User: The target is a bacterial bis(5'-nucleosyl)-tetraphosphatase (asymmetrical).

Target sequence: MALREHSAGFIVFRRRDGLLEVLLIRSSEYSYWGFPKGLVDEGESDEEAARRELAEETGLTDIEVVDGFKTTDKYFYQREGKRIFKTVTFFAAFARSGEVRLSYEHSDYMWVEAHKALSLIKYKSLKEVLRQALQFLGYEEGEEQQDECGGGAAED

Starting binder sequence: QIEILQLDVSEYPDNLEELAEAIEEKLKEIVENGEDYILNLDGADEIPEDILIEVYNEVYDKAEAALQ

In silico complex, binder last:
């Protein structure tokens, strides 16, 4: 019989050089790109856990949460004879400042343009998590190219 | 080290038999060895979680029992 686990995390964006970039991290154990997340502690809300885990795993604290966005990833895993049904609530945020400083549990990080991030994520469900965040933000082909119909942003 | 299995379940919200068959097919590869795995579910939002868990447990237990 599968046990339940619930985690929360952030998809963290930043704007750099006219691009929307996303933070990807890679665990030392699994070597796959994903987002910062961790188990929700007793007495925490999902957002409180997501903020705490972001700070613990990456050192980032100066963020602006995207109001009204959240989505869920779900999967089964087996580890050391235990079967687990895992749910992850993801929020989205923009990093305003701060440098990434990984905990020892993660081997690498990168800031990468959002569409390239989609190609680097191997799990379809996690790609869909990112895709939903991008859709919520209105990001489909690059903000400078599609959102400006002759009177738009100065970046063109 | 850990096996990663992906299953799109977006088309099964009203057909638990097909869901069970899809999960069974994915698990055949792993249950024989008892190895660690992740089974990623894409499009699971419309399926109640307790239904997913019940189907998963039933399929897993059947596959495990068949290893004799």
């Amino acid at each position: 019989m599968a046990l339940r686990e619930h985690s929360a995390g952030f998809i963290v964006f930043r704007r750099r050089d006219g691009l929307l970039e996303v933070l990807l991290i890679r665990s030392s154990e699994y070597s796959y790109w994903g987002f910062p997340k961790g188990l929700v502690d007793e007495g925490e809300s999902d957002e409180e856990a997501a903020r705490r885990e972001l700070a613990e795993e990456t050192g980032l604290t100066d963020i602006e949460v995207v109001d009204g966005f959240k989505t869920t990833d779900k999967y089964f895993y087996q580890r050391e004879g235990k079967r687990i049904f895992k749910t992850v609530t993801f929020f989205a945020a923009f990093a305003r400042s701060g440098e990434v400083r990984l905990s020892y549990e993660h081997s690498d990080y990168m800031w990468v343009e959002a569409h390239k991030a989609l190609s680097l994520i191997k799990y379809k469900s996690l790609k869909e998590v990112l895709r939903q965040a991008l859709q919520f933000l209105g990001y489909e082909e690059g903000e400078e190219q599609q959102d400006e119909c002759g009177g738009g942003a100065a970046e063109d | 080290q850990i096996e990663i299995l992906q299953l799109d379940v977006s088309e099964y919200p009203d057909n638990l038999e097909e869901l069970a068959e899809a999960i069974e097919e994915k698990l055949k590869e792993i249950v024989e060895n008892g190895e660690d795995y992740i089974l990623n579910l894409d499009g699971a939002d419309e399926i109640p979680e307790d239904i997913l868990i019940e189907v998963y447990n039933e399929v897993y237990d059947k596959a495990e029992a068949a290893l004799q």

Model: Every structure and effect on binding described here comes from computation, not experiment.

User: With the starting binder as the reference, what does the replacement E49I do?

Model: It is expected to reduce affinity. In the binder's second helix, E49 forms salt bridges with target R4 and K74 and rests against F85. Isoleucine keeps only the F85 contact. Binder D45 now pairs with K74, but that apparently cannot make up for the lost charge.

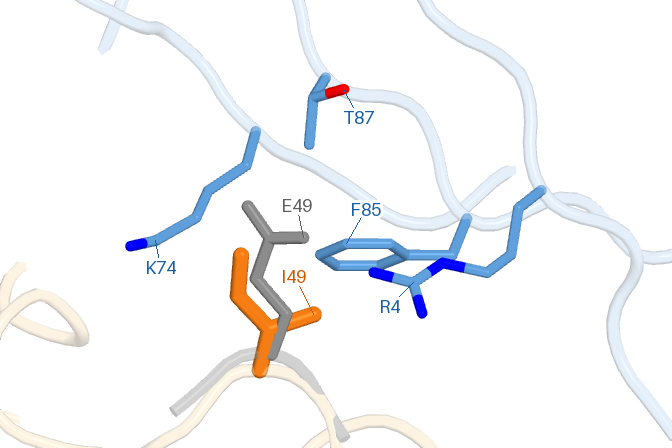
E49I is shown with target R4, K74, F85 and T87, with the old side chain gray, the new one orange and the target blue. Here and below, any dashes link polar atoms that lie close in one sampled model; the text counts only contacts that most of the models share.

User: What about L39K, in the binder's strand?

Model: This mutant is far less likely to bind, by the model. L39 hydrogen-bonds backbone to backbone with target F76 and packs against it. With lysine, no reliable complex emerges, perhaps because a charged group suits this nonpolar contact poorly.

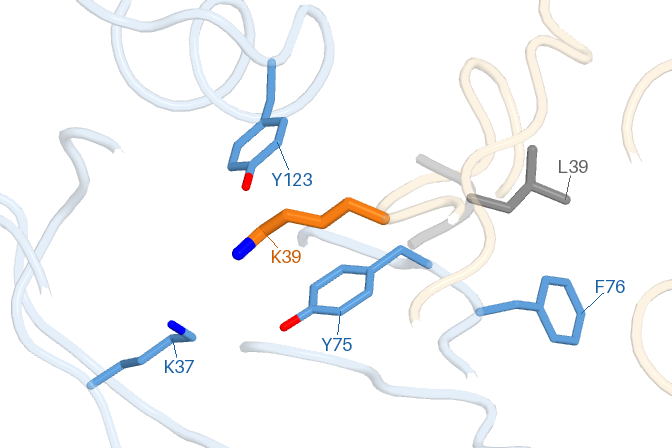
L39K is overlaid on the reference's pose, near target K37, Y75, F76 and Y123.

User: And L39V?

Model: Predicted affinity is much lower, and the model cannot place the binder with confidence. Valine is nonpolar but shorter than leucine, so the contact with target F76 seems to need the right reach and shape as well as hydrophobicity.

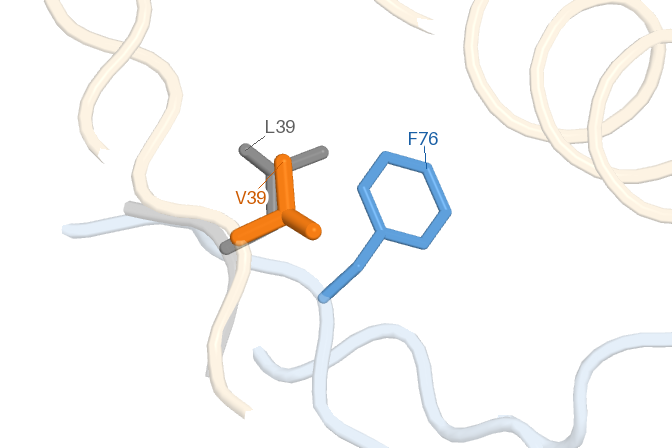
L39V is shown beside target F76.

User: How does Y37K fare, in the same strand?

Model: It is predicted to diminish binding. Y37 lies against target Q78 and shares a backbone hydrogen bond with it, whereas lysine hardly reaches it. Binder E35 and D36 also lose contacts with target Q78 and R79. Despite new contacts elsewhere, this suggests that the tyrosine steadies this end of the strand.

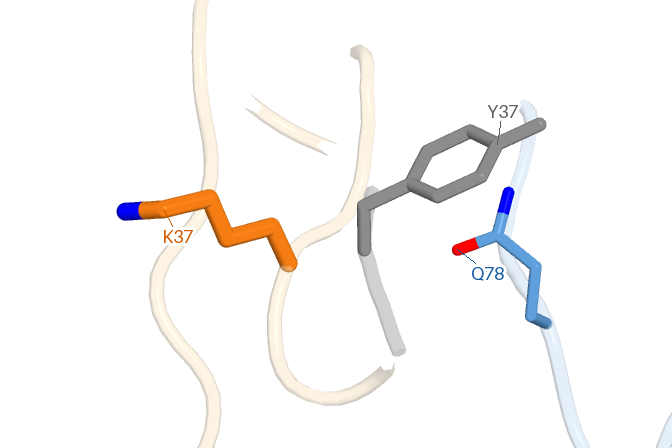
Y37K is shown beside target Q78.

User: What happens with L41S?

Model: The replacement is expected to reduce affinity sharply. L41, further along the binder's strand, also packs against target F76. Small, polar serine probably cannot supply that nonpolar surface, and the mutant has no dependable binding pose.

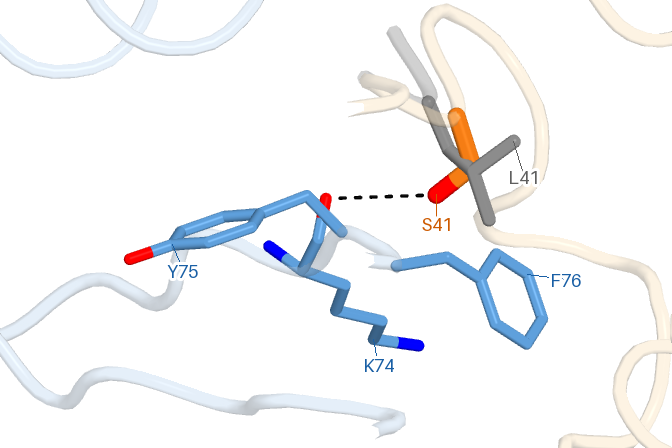
L41S is shown with target K74, Y75 and F76.

User: And L41Y?

Model: Predicted affinity is far lower, again without a trustworthy pose. Tyrosine has ample surface, so bulk alone is not enough. Its rigid ring and hydroxyl may not fit where leucine meets target F76.

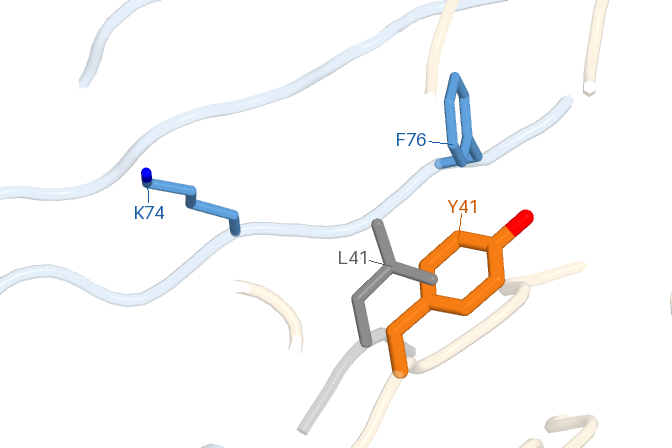
L41Y is shown with target K74 and F76.

User: What if L41Q, D45E and Y56F are combined?

Model: The mutant is much less likely to bind, by the model, and its placement is uncertain. In the reference, L41 touches target F76, loop residue D45 grazes K74, and Y56 in the second helix lies against A2, F76 and R83. Losing the leucine could be sufficient, given the other replacements there, but the three effects cannot be separated.

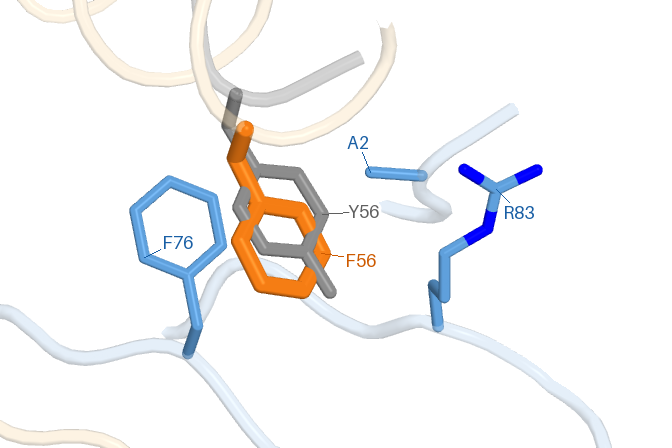
Y56F, from the mutant with L41Q and D45E, is shown with target A2, F76 and R83.

User: How about E35D, Y37E and Y56F together?

Model: They are predicted to diminish binding greatly, leaving no credible complex. Binder E35 and Y37 both hydrogen-bond to target Q78 through their backbones. The mutant shortens the first, swaps the second's ring for an acid and removes Y56's hydroxyl. Y56F is never tested alone, so its part remains unknown.

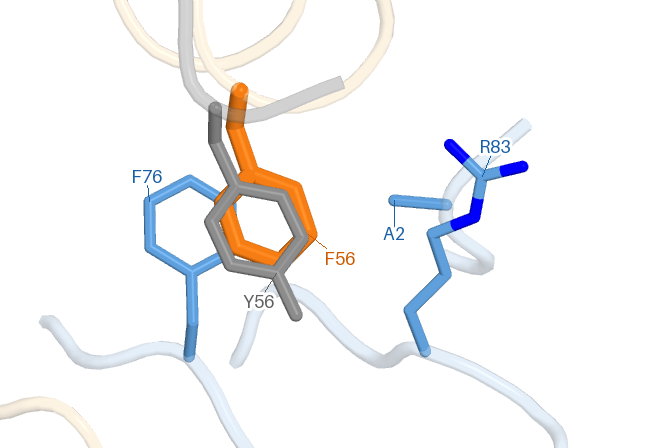
Y56F, from the mutant with E35D and Y37E, is shown with target A2, F76 and R83.

User: What does D42T do, in the loop after the strand?

Model: It is expected to enhance affinity, and this mutant becomes the reference. D42 touches target K124, while threonine touches both K124 and S125. Binder Q6 also settles against K124, although the N40 contact with target Y123 and the D61 salt bridge with target R83 disappear. A compact, neutral side chain may fit this target helix better.

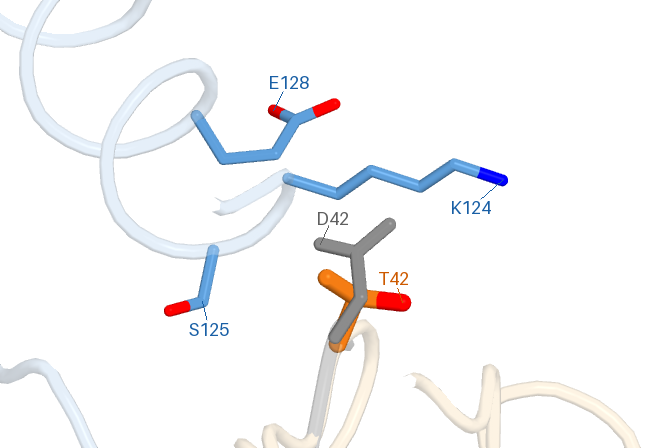
D42T is shown with target K124, S125 and E128.

User: With T42 in place, what about Y60W?

Model: Predicted affinity is lower. In the second helix, Y60 hydrogen-bonds to target Q78 and leans on R83. Tryptophan touches both but loses the hydrogen bond, which may be the main cost. Binder D36 and L52 also lose contact with target Q78 and F85, respectively, though D61 regains its salt bridge.

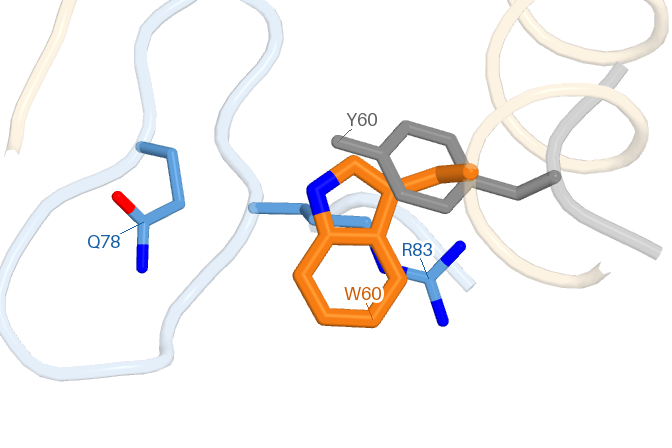
Y60W is shown with target Q78 and R83.

User: And N57D, in the same helix?

Model: The mutant is less likely to bind, by the model. Like asparagine, aspartate touches target M1 and hydrogen-bonds to the backbone of A2. It also adds a salt bridge with target R83, as does binder D61. The contacts do not explain the decline.

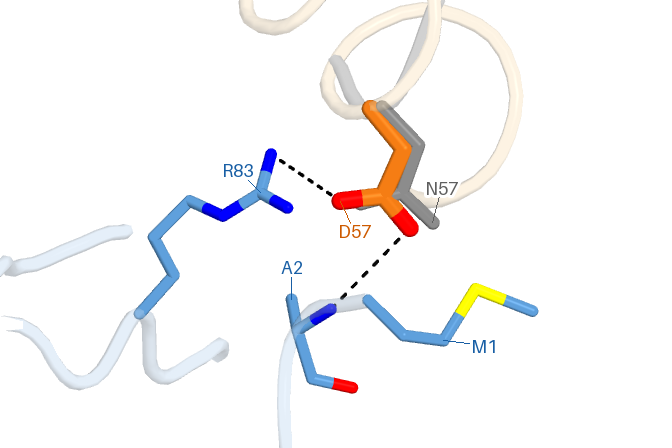
N57D is shown with target M1, A2 and R83.

User: What if N57D comes with Q6N and I47L?

Model: Predicted affinity is essentially unchanged, so the reference stays. D57 again pairs with target R83. In the binder's opening loop, N6 touches target K124 but lacks Q6's hydrogen bond to its backbone. Loop position 47 makes no lasting target contact either way. The other replacements may offset N57D, but this mutant cannot show which.

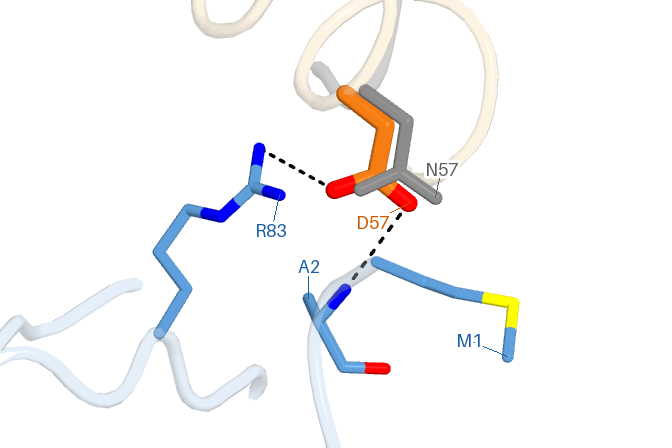
N57D, from the mutant with Q6N and I47L, is shown with target M1, A2 and R83.

User: What is the effect of L41H?

Model: It is predicted to diminish binding severely, with no convincing pose. Histidine's polar ring, like serine and tyrosine, seems a poor substitute for leucine's branched hydrocarbon against target F76.

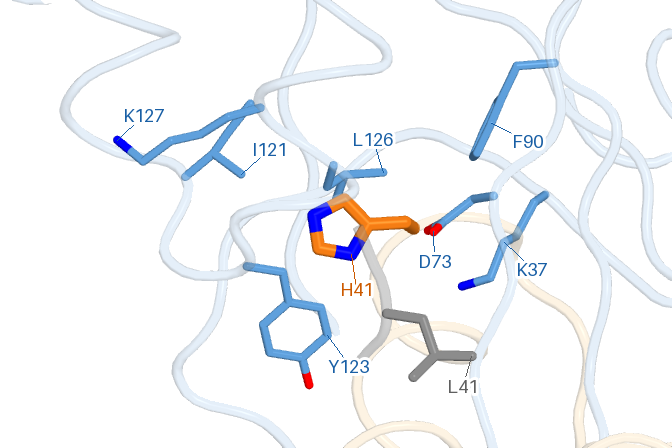
L41H is overlaid on the reference's pose, with target residues including D73, F90, Y123 and L126.

User: What about I38V, N40P and E49D together?

Model: Predicted affinity is higher, and all three enter the reference. In the strand, I38 touches target Y75, whereas valine touches Y75, Y77 and Y123. Proline gives up N40's hydrogen bonds with target S125 and rests on Y123. D49 loses the salt bridge with target R4 but keeps the one with K74, along with the F85 contact. Closer packing on the tyrosines may be responsible, though no single replacement can be credited.

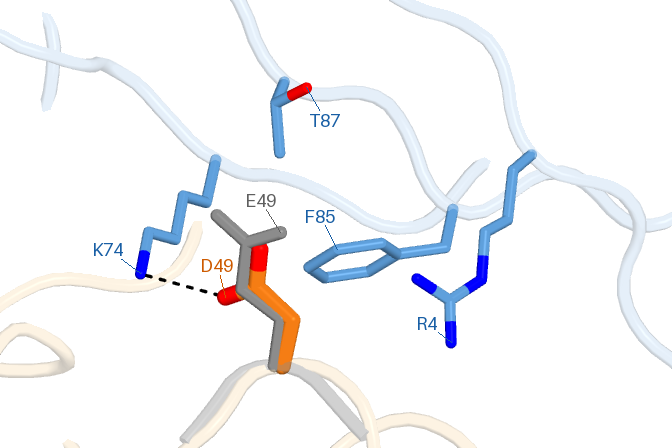
E49D, from the mutant with I38V and N40P, is shown with target R4, K74, F85 and T87.

User: And Q6N alone on this reference?

Model: It is expected to enhance affinity and is carried forward. Here Q6 only hydrogen-bonds to the backbone of target K124, while asparagine keeps that bond and also packs against K124. Binder I53 gains contact with target F76, and binder E64 loses a salt bridge with R83. The shorter amide may sit more snugly, at least in this background.

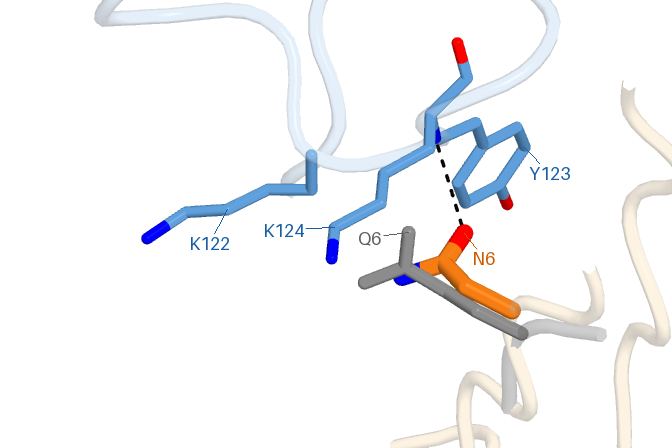
Q6N is shown with target K122, Y123 and K124.

User: What does E18K do?

Model: Predicted binding is about the same, and the reference is retained. Position 18, in the binder's first helix, has no persistent target contact with either side chain, which probably explains why reversing its charge matters little.

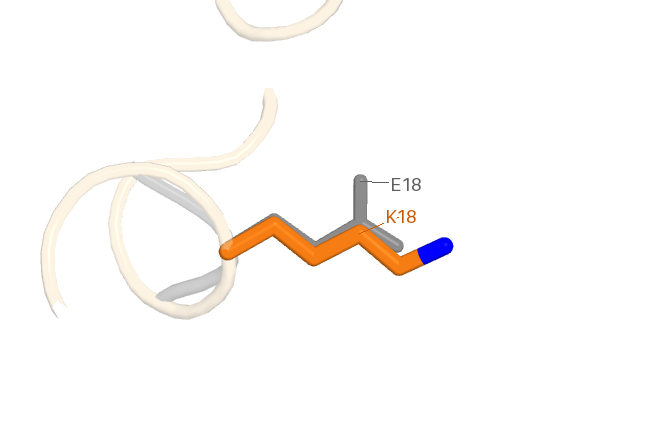
E18K is shown with no target residue close enough to draw.

User: Which design is best overall?

Model: The one carrying Q6N, I38V, N40P, D42T and E49D. Its predicted affinity is far higher than the starting binder's, and its interface is modelled with confidence.

Final sequence: QIEILNLDVSEYPDNLEELAEAIEEKLKEIVENGEDYVLPLTGADEIPDDILIEVYNEVYDKAEAALQ

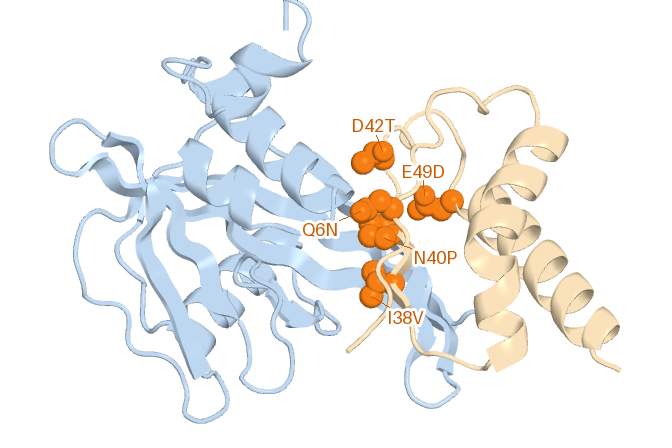
The final complex shows the target in pale blue and the binder in pale orange, with side chains that differ from the start as orange spheres.

User: What does this target want from a binder?

Model: The predictions favor a strand whose backbone pairs with target Q78, F76 and K74 through binder positions 37, 39 and 41. They prefer tyrosine at 37 and, above all, leucines at 39 and 41 against target F76. Binder V38 and P40, favored as a set with D49, cover the target's tyrosines, while compact, neutral N6 and T42 suit the region around target K124.

In the second helix, the model favors an acid at 49 for target K74, asparagine at 57 for the A2 backbone and tyrosine at 60 for Q78. Binder D50 pairs with target R4, and L52, I53 and Y56 cover F85 and F76 between them, though none of these is tested singly.

The predictions argue against shorter, polar or aromatic substitutes for the two strand leucines, a charged residue at 37, isoleucine at 49 and tryptophan at 60. Adding a salt bridge to target R83, as N57D does, is no guarantee of better predicted binding.